# Substitutions in an antibody Fv against a bacterial STAS/SEC14 domain-containing protein

The target is a STAS/SEC14 domain-containing protein from bacteria. The site spans its N-terminal strand, neighboring strands and loops, and one face of a helix.

Target sequence: MKIIQLSYGTIILLEENIAEVIINEGVVMDIAMIDHYHDVLKSNLKAPFSLLINKKFSYTYDFYAQRNLATLKEIVAMAVVAYNKMASMSTEVLEKLPRPTEWHLKIFSDREEALKWLRHEQEAHDNKKD

Starting Fv: VH: EVQLVQSGAEVKKPGSSVKVSCKASGGSFRKYAYSWVRQAPGQGLEWMGVIIPQDGTANYAQKFQGRVTITADESTSTAYMELSSLRSEDTAVYYCARGASEFASVFSLVYWGQGTLVTVSS VL: NFMLTQPHSVSESPGKTVTISCTRSSGSDIIVNVQWYQQRPGSAPTTVIYDDDERPSGVPDRFSGSIDSSSNSASLTISGLKTEDEADYYCQSPDVYEPYAVFGGGTKLTVL

Modelled complex:
Amino acid sequence: MKIIQLSYGTIILLEENIAEVIINEGVVMDIAMIDHYHDVLKSNLKAPFSLLINKKFSYTYDFYAQRNLATLKEIVAMAVVAYNKMASMSTEVLEKLPRPTEWHLKIFSDREEALKWLRHEQEAHDNKKD
Amino acid sequence: EVQLVQSGAEVKKPGSSVKVSCKASGGSFRKYAYSWVRQAPGQGLEWMGVIIPQDGTANYAQKFQGRVTITADESTSTAYMELSSLRSEDTAVYYCARGASEFASVFSLVYWGQGTLVTVSS
Amino acid sequence: NFMLTQPHSVSESPGKTVTISCTRSSGSDIIVNVQWYQQRPGSAPTTVIYDDDERPSGVPDRFSGSIDSSSNSASLTISGLKTEDEADYYCQSPDVYEPYAVFGGGTKLTVL
């Protein structure tokens, strides 16, 4: 299992096309971090890929970052693990923001259930492409 | 060719501060991670912190939190480490190191500076 | 913080193979993303392995790195030992979640 530790968070390469993302406590993600984060994903994952967003720590996005987050066409699905109602509600707010791309996203309270769903969505997508 | 050239040796008194520089060449400065690692005489390597100049965010080892400041100047392609409230146990060689690639882990140190001896004595 | 434990010293003859271990403390998360650094006396460190098993340009293929998940450890293996390999070797691994890294205590390799 490989990890990519960045100044703002950690990306864990769970499979060639699935990564877990954990942003550091207290980070305010800006557009430069989002751009860098997207490049790290594309450089290290086989497209198309899925993301497990594990909200282990509390972090936020500035207004530009909110609108540009996860706009990669390479993303199949995102599973968000939220461990409290504040994290779950903030994720629902982010989901509703207008973007050039639509998110295929589901919110979970349990990491293993989230990962199981995510693997299923990735596999289903891969089977349709052939 | 990647090169990291550090500032010269320094002798400091307890309670003062030191600022060590690390000038990078051979690539896009702003997108790589720059770490600082020290080594006290006869001792092992100790990680101090890291910065990616593009996002300006630095992370520090808990031991140095509140005493260390890591910064970067994109215009001169230079990273800096400043350690304040110096004590005799801060006597060490201080190294800067750069990550392997723009999109790799910040802890995958591949390129090393020559080291800067900082001596803290009364 | 966690600890990385290395043997204090190892020795072996030229032409032989040596393995240096690096074990992450028990009761902690798994060992991940291991680097190995070589340091000759009076010199700056150099990197012989990064990201578990990758060699920087110029490092000969007789240096290899591996992970053993069952023992929560990493290994540096040096085959075809040469006298020039005599040095201190440090492992390093980041925390899985927090943005910091830890070095092992170092291993002095003697080639006799």
């Amino acid at each position: 299992m490989k990890i990519i530790q960045l100044s703002y968070g950690t990306i864990i390469l769970l499979e060639e096309n699935i990564a877990e993302v954990i942003i550091n406590e207290g980070v305010v993600m800006d557009i430069a971090m989002i751009d860098h984060y997207h490049d790290v994903l594309k450089s290290n994952l086989k497209a198309p890929f899925s993301l497990l967003i594990n909200k282990k720590f509390s972090y936020t996005y500035d207004f530009y970052a909110q609108r540009n987050l996860a706009t990669l066409k390479e993303i199949v699905a995102m599973a968000v693990v939220a461990y409290n109602k504040m994290a779950s509600m903030s994720t629902e707010v982010l989901e509703k923001l207008p973007r050039p791309t639509e998110w295929h996203l589901k919110i979970f309270s349990d990491r293993e259930e989230a990962l199981k769903w995510l693997r299923h969505e990735q596999e289903a997508h891969d089977n349709k492409k052939d | 060719e990647v090169q990291l050239v550090q500032s010269g040796a320094e002798v400091k008194k307890p309670g003062s501060s030191v600022k060590v520089s690390c000038k990078a060449s051979g690539g896009s400065f702003r997108k790589y991670a720059y770490s600082w690692v020290r080594q006290a005489p006869g001792q092992g390597l100790e990680w101090m912190g890291v910065i990616i100049p593009q996002d300006g965010t630095a992370n520090y080892a808990q031991k140095f939190q509140g005493r260390v400041t890591i910064t970067a100047d994109e215009s001169t392609s230079t990273a800096y480490m400043e350690l304040s409230s110096l004590r005799s146990e801060d006597t060490a060689v201080y190294y800067c190191a750069r990550g392997a690639s723009e999109f790799a882990s910040v802890f995958s140190l591949v390129y090393w500076g020559q080291g800067t001896l900082v001596t803290v004595s009364s | 913080n966690f600890m990385l434990t290395q043997p204090h010293s190892v020795s072996e003859s030229p032409g032989k193979t040596v393995t240096i271990s690096c074990t992450r403390s028990s009761g902690s998360d798994i060992i991940v993303n291991v680097q190995w650094y070589q340091q000759r006396p009076g010199s700056a460190p150099t990197t012989v392995i990064y990201d578990d098993d990758e060699r920087p340009s110029g490092v000969p293929d007789r240096f290899s790195g591996s992970i053993d998940s069952s023992s929560n450890s990493a290994s540096l293996t040096i085959s075809g030992l040469k006298t020039e390999d005599e040095a201190d070797y440090y492992c390093q691994s980041p925390d899985v979640y927090e943005p910091y890294a830890v070095f092992g205590g170092g291993t002095k390799l003697t080639v006799l």

Binder residues are marked HC (heavy chain) or LC (light chain) and numbered sequentially along each chain; unmarked residues are the target's. All structures and outcomes here are computed predictions, not measurements. Each mutant is made from and compared with the template, the best design so far.

## HC Ser105Gly/Val106Ser

Is HC Ser105Gly/Val106Ser deleterious to binding?

Result: Yes, it is predicted to be highly deleterious. In the template's CDR-H3, HC Ser105 rests on Ile4, while HC Val106 pairs backbones with Gln5 and touches Leu6. The mutant cannot be placed reliably; added flexibility and lost nonpolar surface may be responsible.

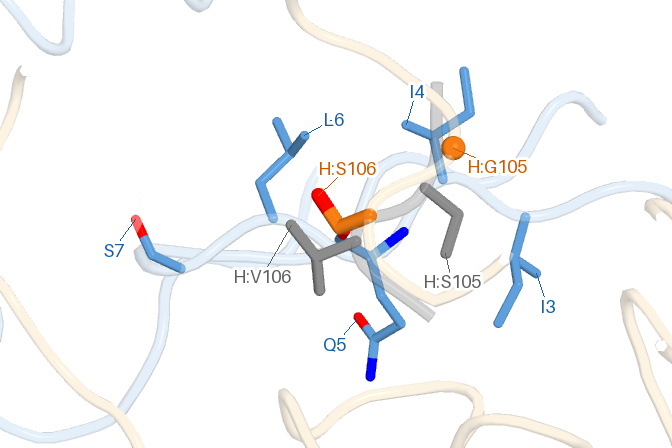
HC Ser105Gly/Val106Ser overlaid on the template's pose near Ile4, Gln5 and Leu6, with old side chains gray, new ones orange and target residues blue. These views use one predicted model apiece and draw its polar contacts as dashes; some don't hold up in repeat predictions, and the text doesn't count them.

## LC Tyr97Gln/Glu98Tyr

Is LC Tyr97Gln/Glu98Tyr predicted to strengthen or weaken binding?

Result: It is predicted to weaken it greatly. In CDR-L3, LC Tyr97 lies against Ile22, Lys56 and Phe57, and LC Glu98 against Phe57. No dependable complex emerges, suggesting that the ring cannot simply move one position along.

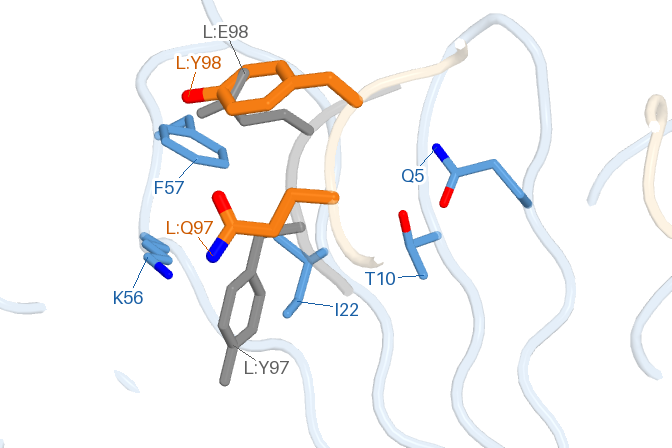
LC Tyr97Gln/Glu98Tyr beside Ile22, Lys56 and Phe57.

## LC Pro94Trp/Tyr97Phe

Would ordering LC Pro94Trp/Tyr97Phe give me a better binder?

Result: No, a far worse one is predicted, with uncertain placement. LC Pro94 normally touches Gln5. Tryptophan may crowd that spot, or the LC Tyr97 hydroxyl may be missed.

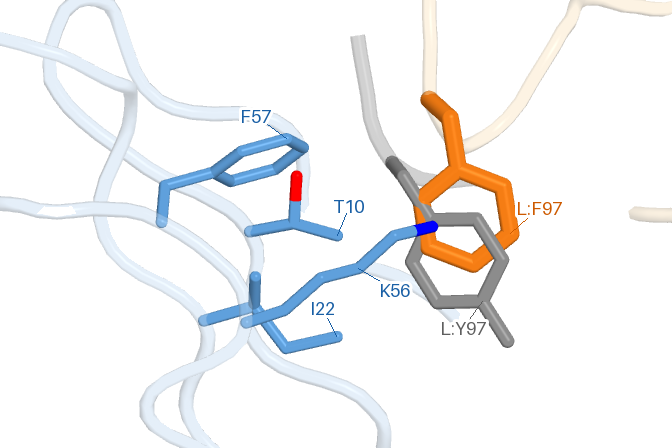
LC Tyr97Phe with Thr10, Ile22, Lys56 and Phe57.

## HC Phe103Ser/Ser105Asn

Would you expect HC Phe103Ser/Ser105Asn to help engage the target?

Result: No, it is expected to hinder engagement severely. HC Phe103 covers His36, Asp39, Val40 and Ser43 on the helix, probably too broad a surface for serine. The Ile4 contact of HC Ser105 may also suffer, but the new contacts are unresolved.

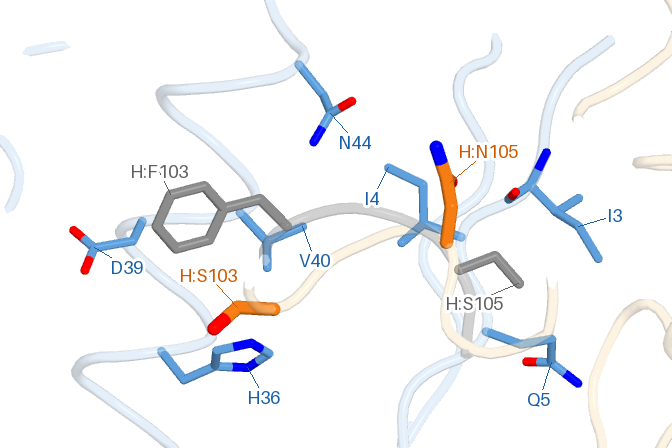
HC Phe103Ser/Ser105Asn overlaid on the template's pose near Ile4, His36, Asp39 and Val40.

## HC Phe103Leu/Ala104Phe

What consequence does HC Phe103Leu/Ala104Phe have for engagement?

Result: Much weaker engagement is predicted, without a settled binding mode. Leucine stays hydrophobic but offers the helix no flat ring. HC Ala104 only grazes the N-terminal strand, and phenylalanine may not fit there.

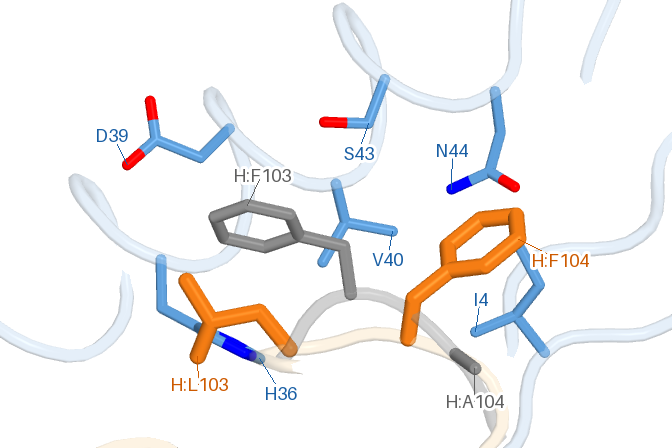
HC Phe103Leu/Ala104Phe overlaid on the template's pose near Ile4, His36 and Val40.

## HC Ser105Val/Phe107Leu

Is HC Ser105Val/Phe107Leu deleterious to binding?

Result: Yes, strongly so in the prediction. It removes a hydroxyl beside Ile4 and the ring resting on Gln5. Either loss could matter, and the modelled complex is too uncertain to say which.

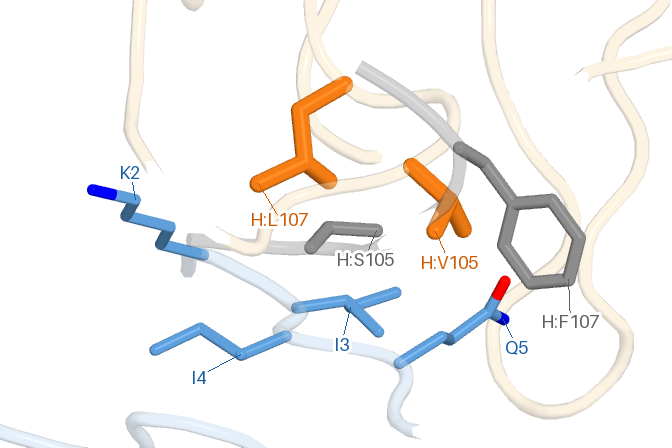
HC Ser105Val/Phe107Leu beside Ile3, Ile4 and Gln5.

## HC Ser105Phe/LC Asp52Glu

Does HC Ser105Phe/LC Asp52Glu strengthen or weaken binding?

Result: It is predicted to weaken it. A bulky ring replaces the serine against Ile4, while LC Asp52 in CDR-H2's light-chain counterpart has no stable contact to lose. Without a trustworthy structure, the cause stays open.

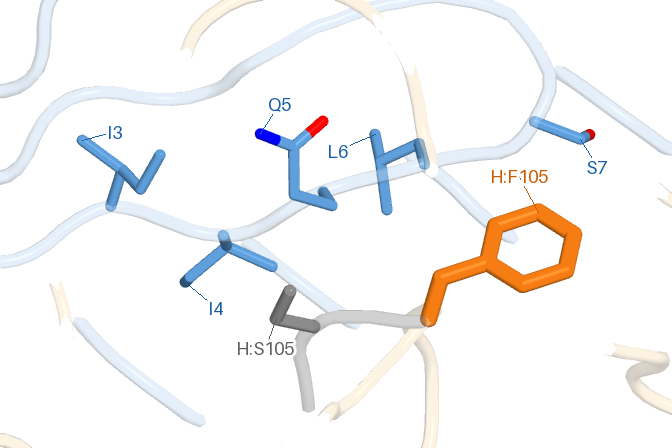
HC Ser105Phe along the stretch from Ile3 to Ser7.

## HC Ile52Tyr/Val106Ala

Would ordering HC Ile52Tyr/Val106Ala give me a better binder?

Result: Yes, a better binder is predicted, and it becomes the template. In CDR-H2, HC Ile52 only brushes Ser7 and His36, whereas tyrosine settles against Leu6 and Ser7. HC Ala106 gives up valine's packing but keeps the backbone hydrogen bond to Gln5. Elsewhere, Lys2 gains contact with LC Asn33 and a salt bridge with LC Asp53, while HC Asn59 loses its bond to Ser7. The larger ring and smaller alanine may complement each other around Leu6, though neither is tested alone.

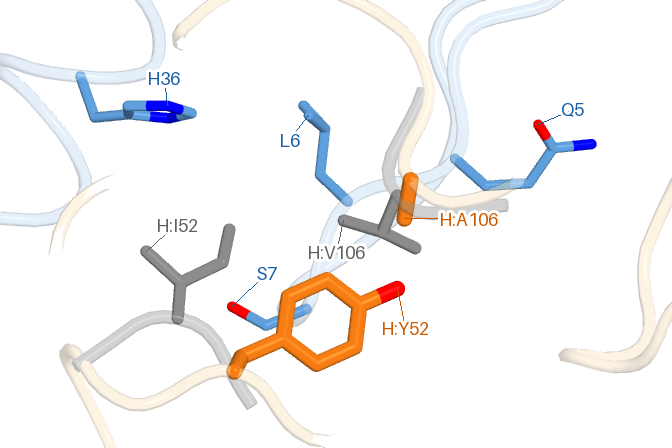
HC Ile52Tyr/Val106Ala with Gln5, Leu6, Ser7 and His36.

## HC Ser105Ile/LC Val32Ser

Would you expect HC Ser105Ile/LC Val32Ser to help engagement?

Result: No, it is expected to hinder it badly. HC Ser105 now hydrogen-bonds to the Gln5 backbone, and LC Val32 in CDR-L1 leans on Ile3. Reversing the polarity of both plausibly spoils these matches, although the mutant's position is unclear.

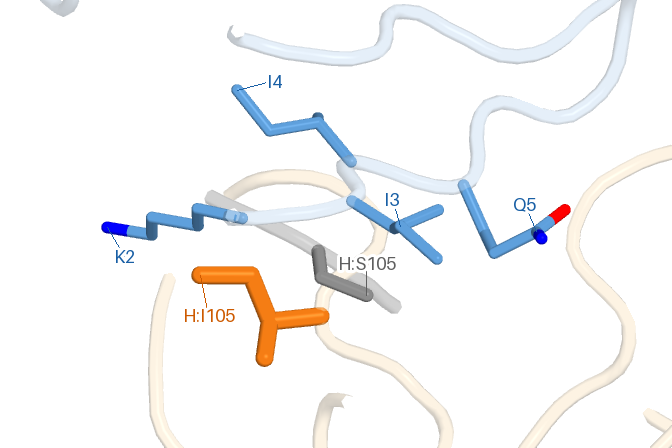
HC Ser105Ile near Ile3, Ile4 and Gln5.

## HC Gly99Arg/LC Pro99Gln

What consequence does HC Gly99Arg/LC Pro99Gln have for engagement?

Result: Much stronger engagement is predicted, making this the template. Neither original residue contacts the target consistently. HC Arg99 now hydrogen-bonds to the Gln5 backbone, while LC Gln99 lies against Gln5 and bonds to the backbones of Leu6 and Gly9. HC Ser105 also pairs backbones with Ile3. Together, the long polar side chains seem to secure the strand, outweighing lost helix contacts at His36 and Asp39.

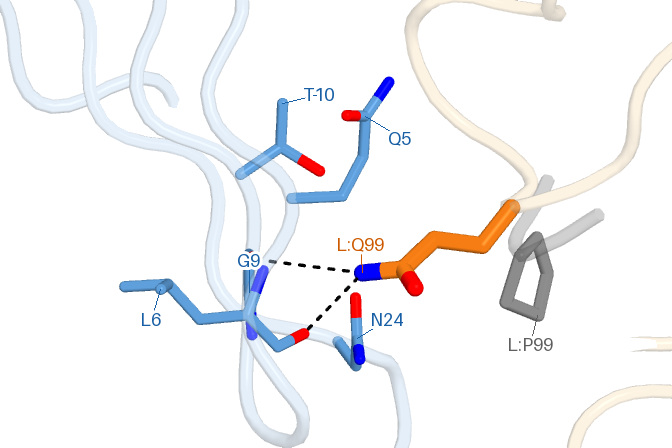
LC Pro99Gln with Gln5, Leu6 and Gly9.

## HC Ser105Asp/LC Tyr97Val

Is HC Ser105Asp/LC Tyr97Val deleterious to binding?

Result: Yes, predicted binding falls sharply. LC Val97 loses the Ile22, Lys56 and Phe57 patch, apparently too short to reach it. HC Asp105 touches Ile4 and bonds to the Gln5 backbone but no longer pairs with Ile3. HC Arg99 loses its bond too, and HC Phe103's renewed helix contacts do not compensate.

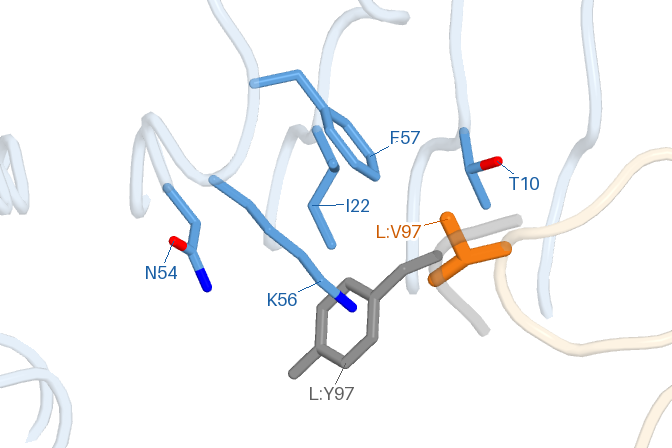
LC Tyr97Val with Thr10, Ile22, Lys56 and Phe57.

## HC Ala106Ser/LC Tyr97Val

Is HC Ala106Ser/LC Tyr97Val predicted to strengthen or weaken binding?

Result: It is predicted to weaken it greatly, leaving no reliable arrangement. Removing the ring from the Phe57 patch is again a likely cost, and added polarity beside Gln5 may contribute.

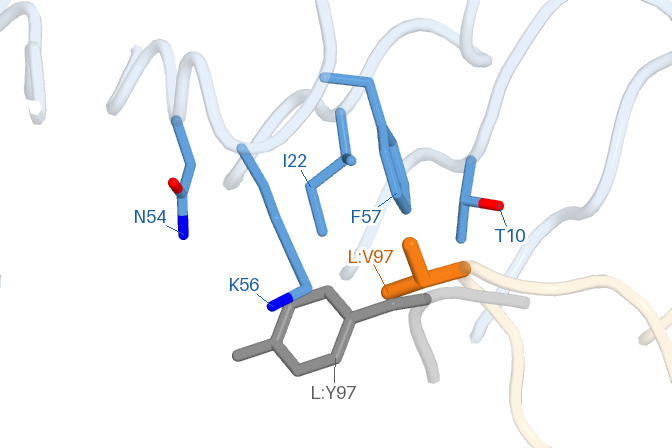
LC Tyr97Val overlaid on the template's pose near Ile22, Lys56 and Phe57.

## HC Ser105Thr/LC Tyr97Trp

Would ordering HC Ser105Thr/LC Tyr97Trp give me a better binder?

Result: No, a far worse binder is predicted. Both substitutions keep similar chemistry but add bulk, one by Ile3 and Gln5, the other by Phe57. Exact shape may therefore matter, though no convincing complex shows how.

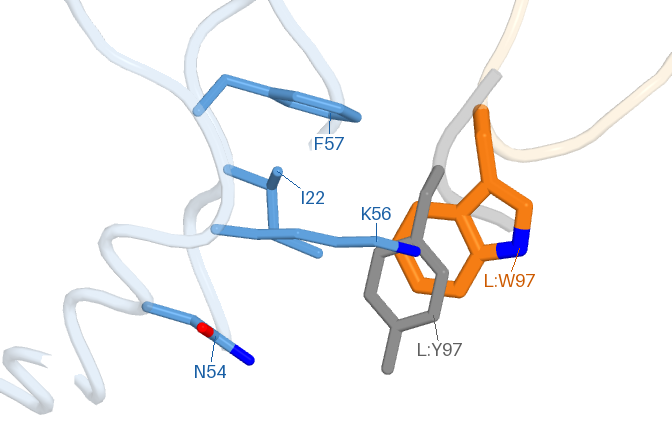
LC Tyr97Trp with Ile22, Asn54, Lys56 and Phe57.

## HC Gln54Ser/Ala106Ser

Would you expect HC Gln54Ser/Ala106Ser to help engagement?

Result: No, it is expected to hinder it. HC Ser54 loses glutamine's faint touch on His36. HC Ser106 trades packing on Gln5 for another hydrogen bond, and helix contacts return. However, HC Tyr52 leaves Gln5, and HC Asp55 and HC Thr57 release Ser7, which probably costs more.

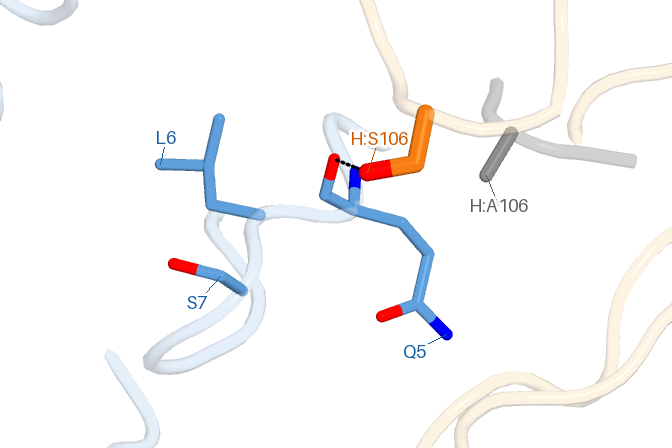
HC Ala106Ser beside Gln5, Leu6 and Ser7.

## HC Ala106Ser/Phe107Leu

What consequence does HC Ala106Ser/Phe107Leu have for engagement?

Result: Weaker engagement is predicted. HC Leu107 still touches Gln5, and HC Ser106 bonds to it without alanine's packing. Contacts with His36 and Asp39 return, but HC Tyr52 and HC Arg99 both let go of Gln5, again suggesting a looser hold on the strand.

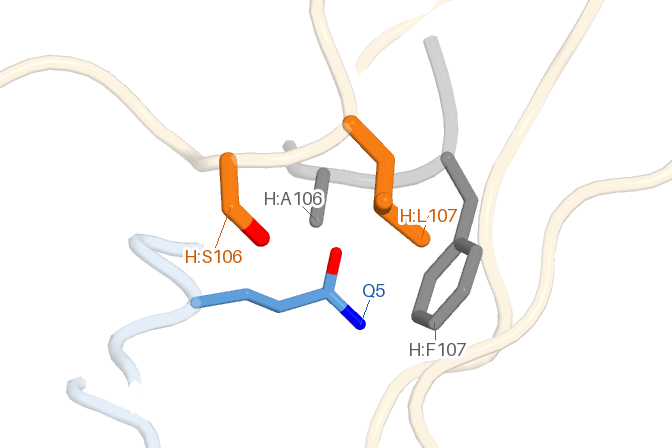
HC Ala106Ser/Phe107Leu around Gln5.

## HC Ile52Tyr/Gly99Arg/Val106Ala with LC Pro99Gln

The best design carries these substitutions and is predicted, with a confidently modelled interface, to bind far better than the starting Fv.

Final Fv: VH: EVQLVQSGAEVKKPGSSVKVSCKASGGSFRKYAYSWVRQAPGQGLEWMGVIYPQDGTANYAQKFQGRVTITADESTSTAYMELSSLRSEDTAVYYCARRASEFASAFSLVYWGQGTLVTVSS VL: NFMLTQPHSVSESPGKTVTISCTRSSGSDIIVNVQWYQQRPGSAPTTVIYDDDERPSGVPDRFSGSIDSSSNSASLTISGLKTEDEADYYCQSPDVYEQYAVFGGGTKLTVL

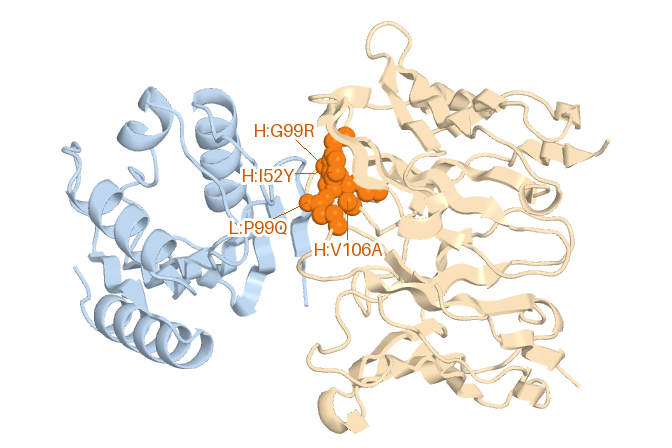
The final complex, with the target pale blue, the binder pale orange and the substituted side chains as orange spheres.

What does this target want from a binder? The predictions favor a close hold on the N-terminal strand around Gln5: long hydrogen-bond donors at HC 99 and LC 99, and tyrosine at HC 52 paired with alanine at HC 106. They also favor keeping the small HC Ser105 against the strand, with aromatic LC Tyr97 on the Ile22, Lys56 and Phe57 patch, HC Phe103 on the helix and HC Phe107 on Gln5.

They disfavor replacing those rings or HC Ser105, putting serine at HC 106, and regaining helix contacts at the strand's expense. Because every mutant carries paired substitutions, each single-position preference remains an inference.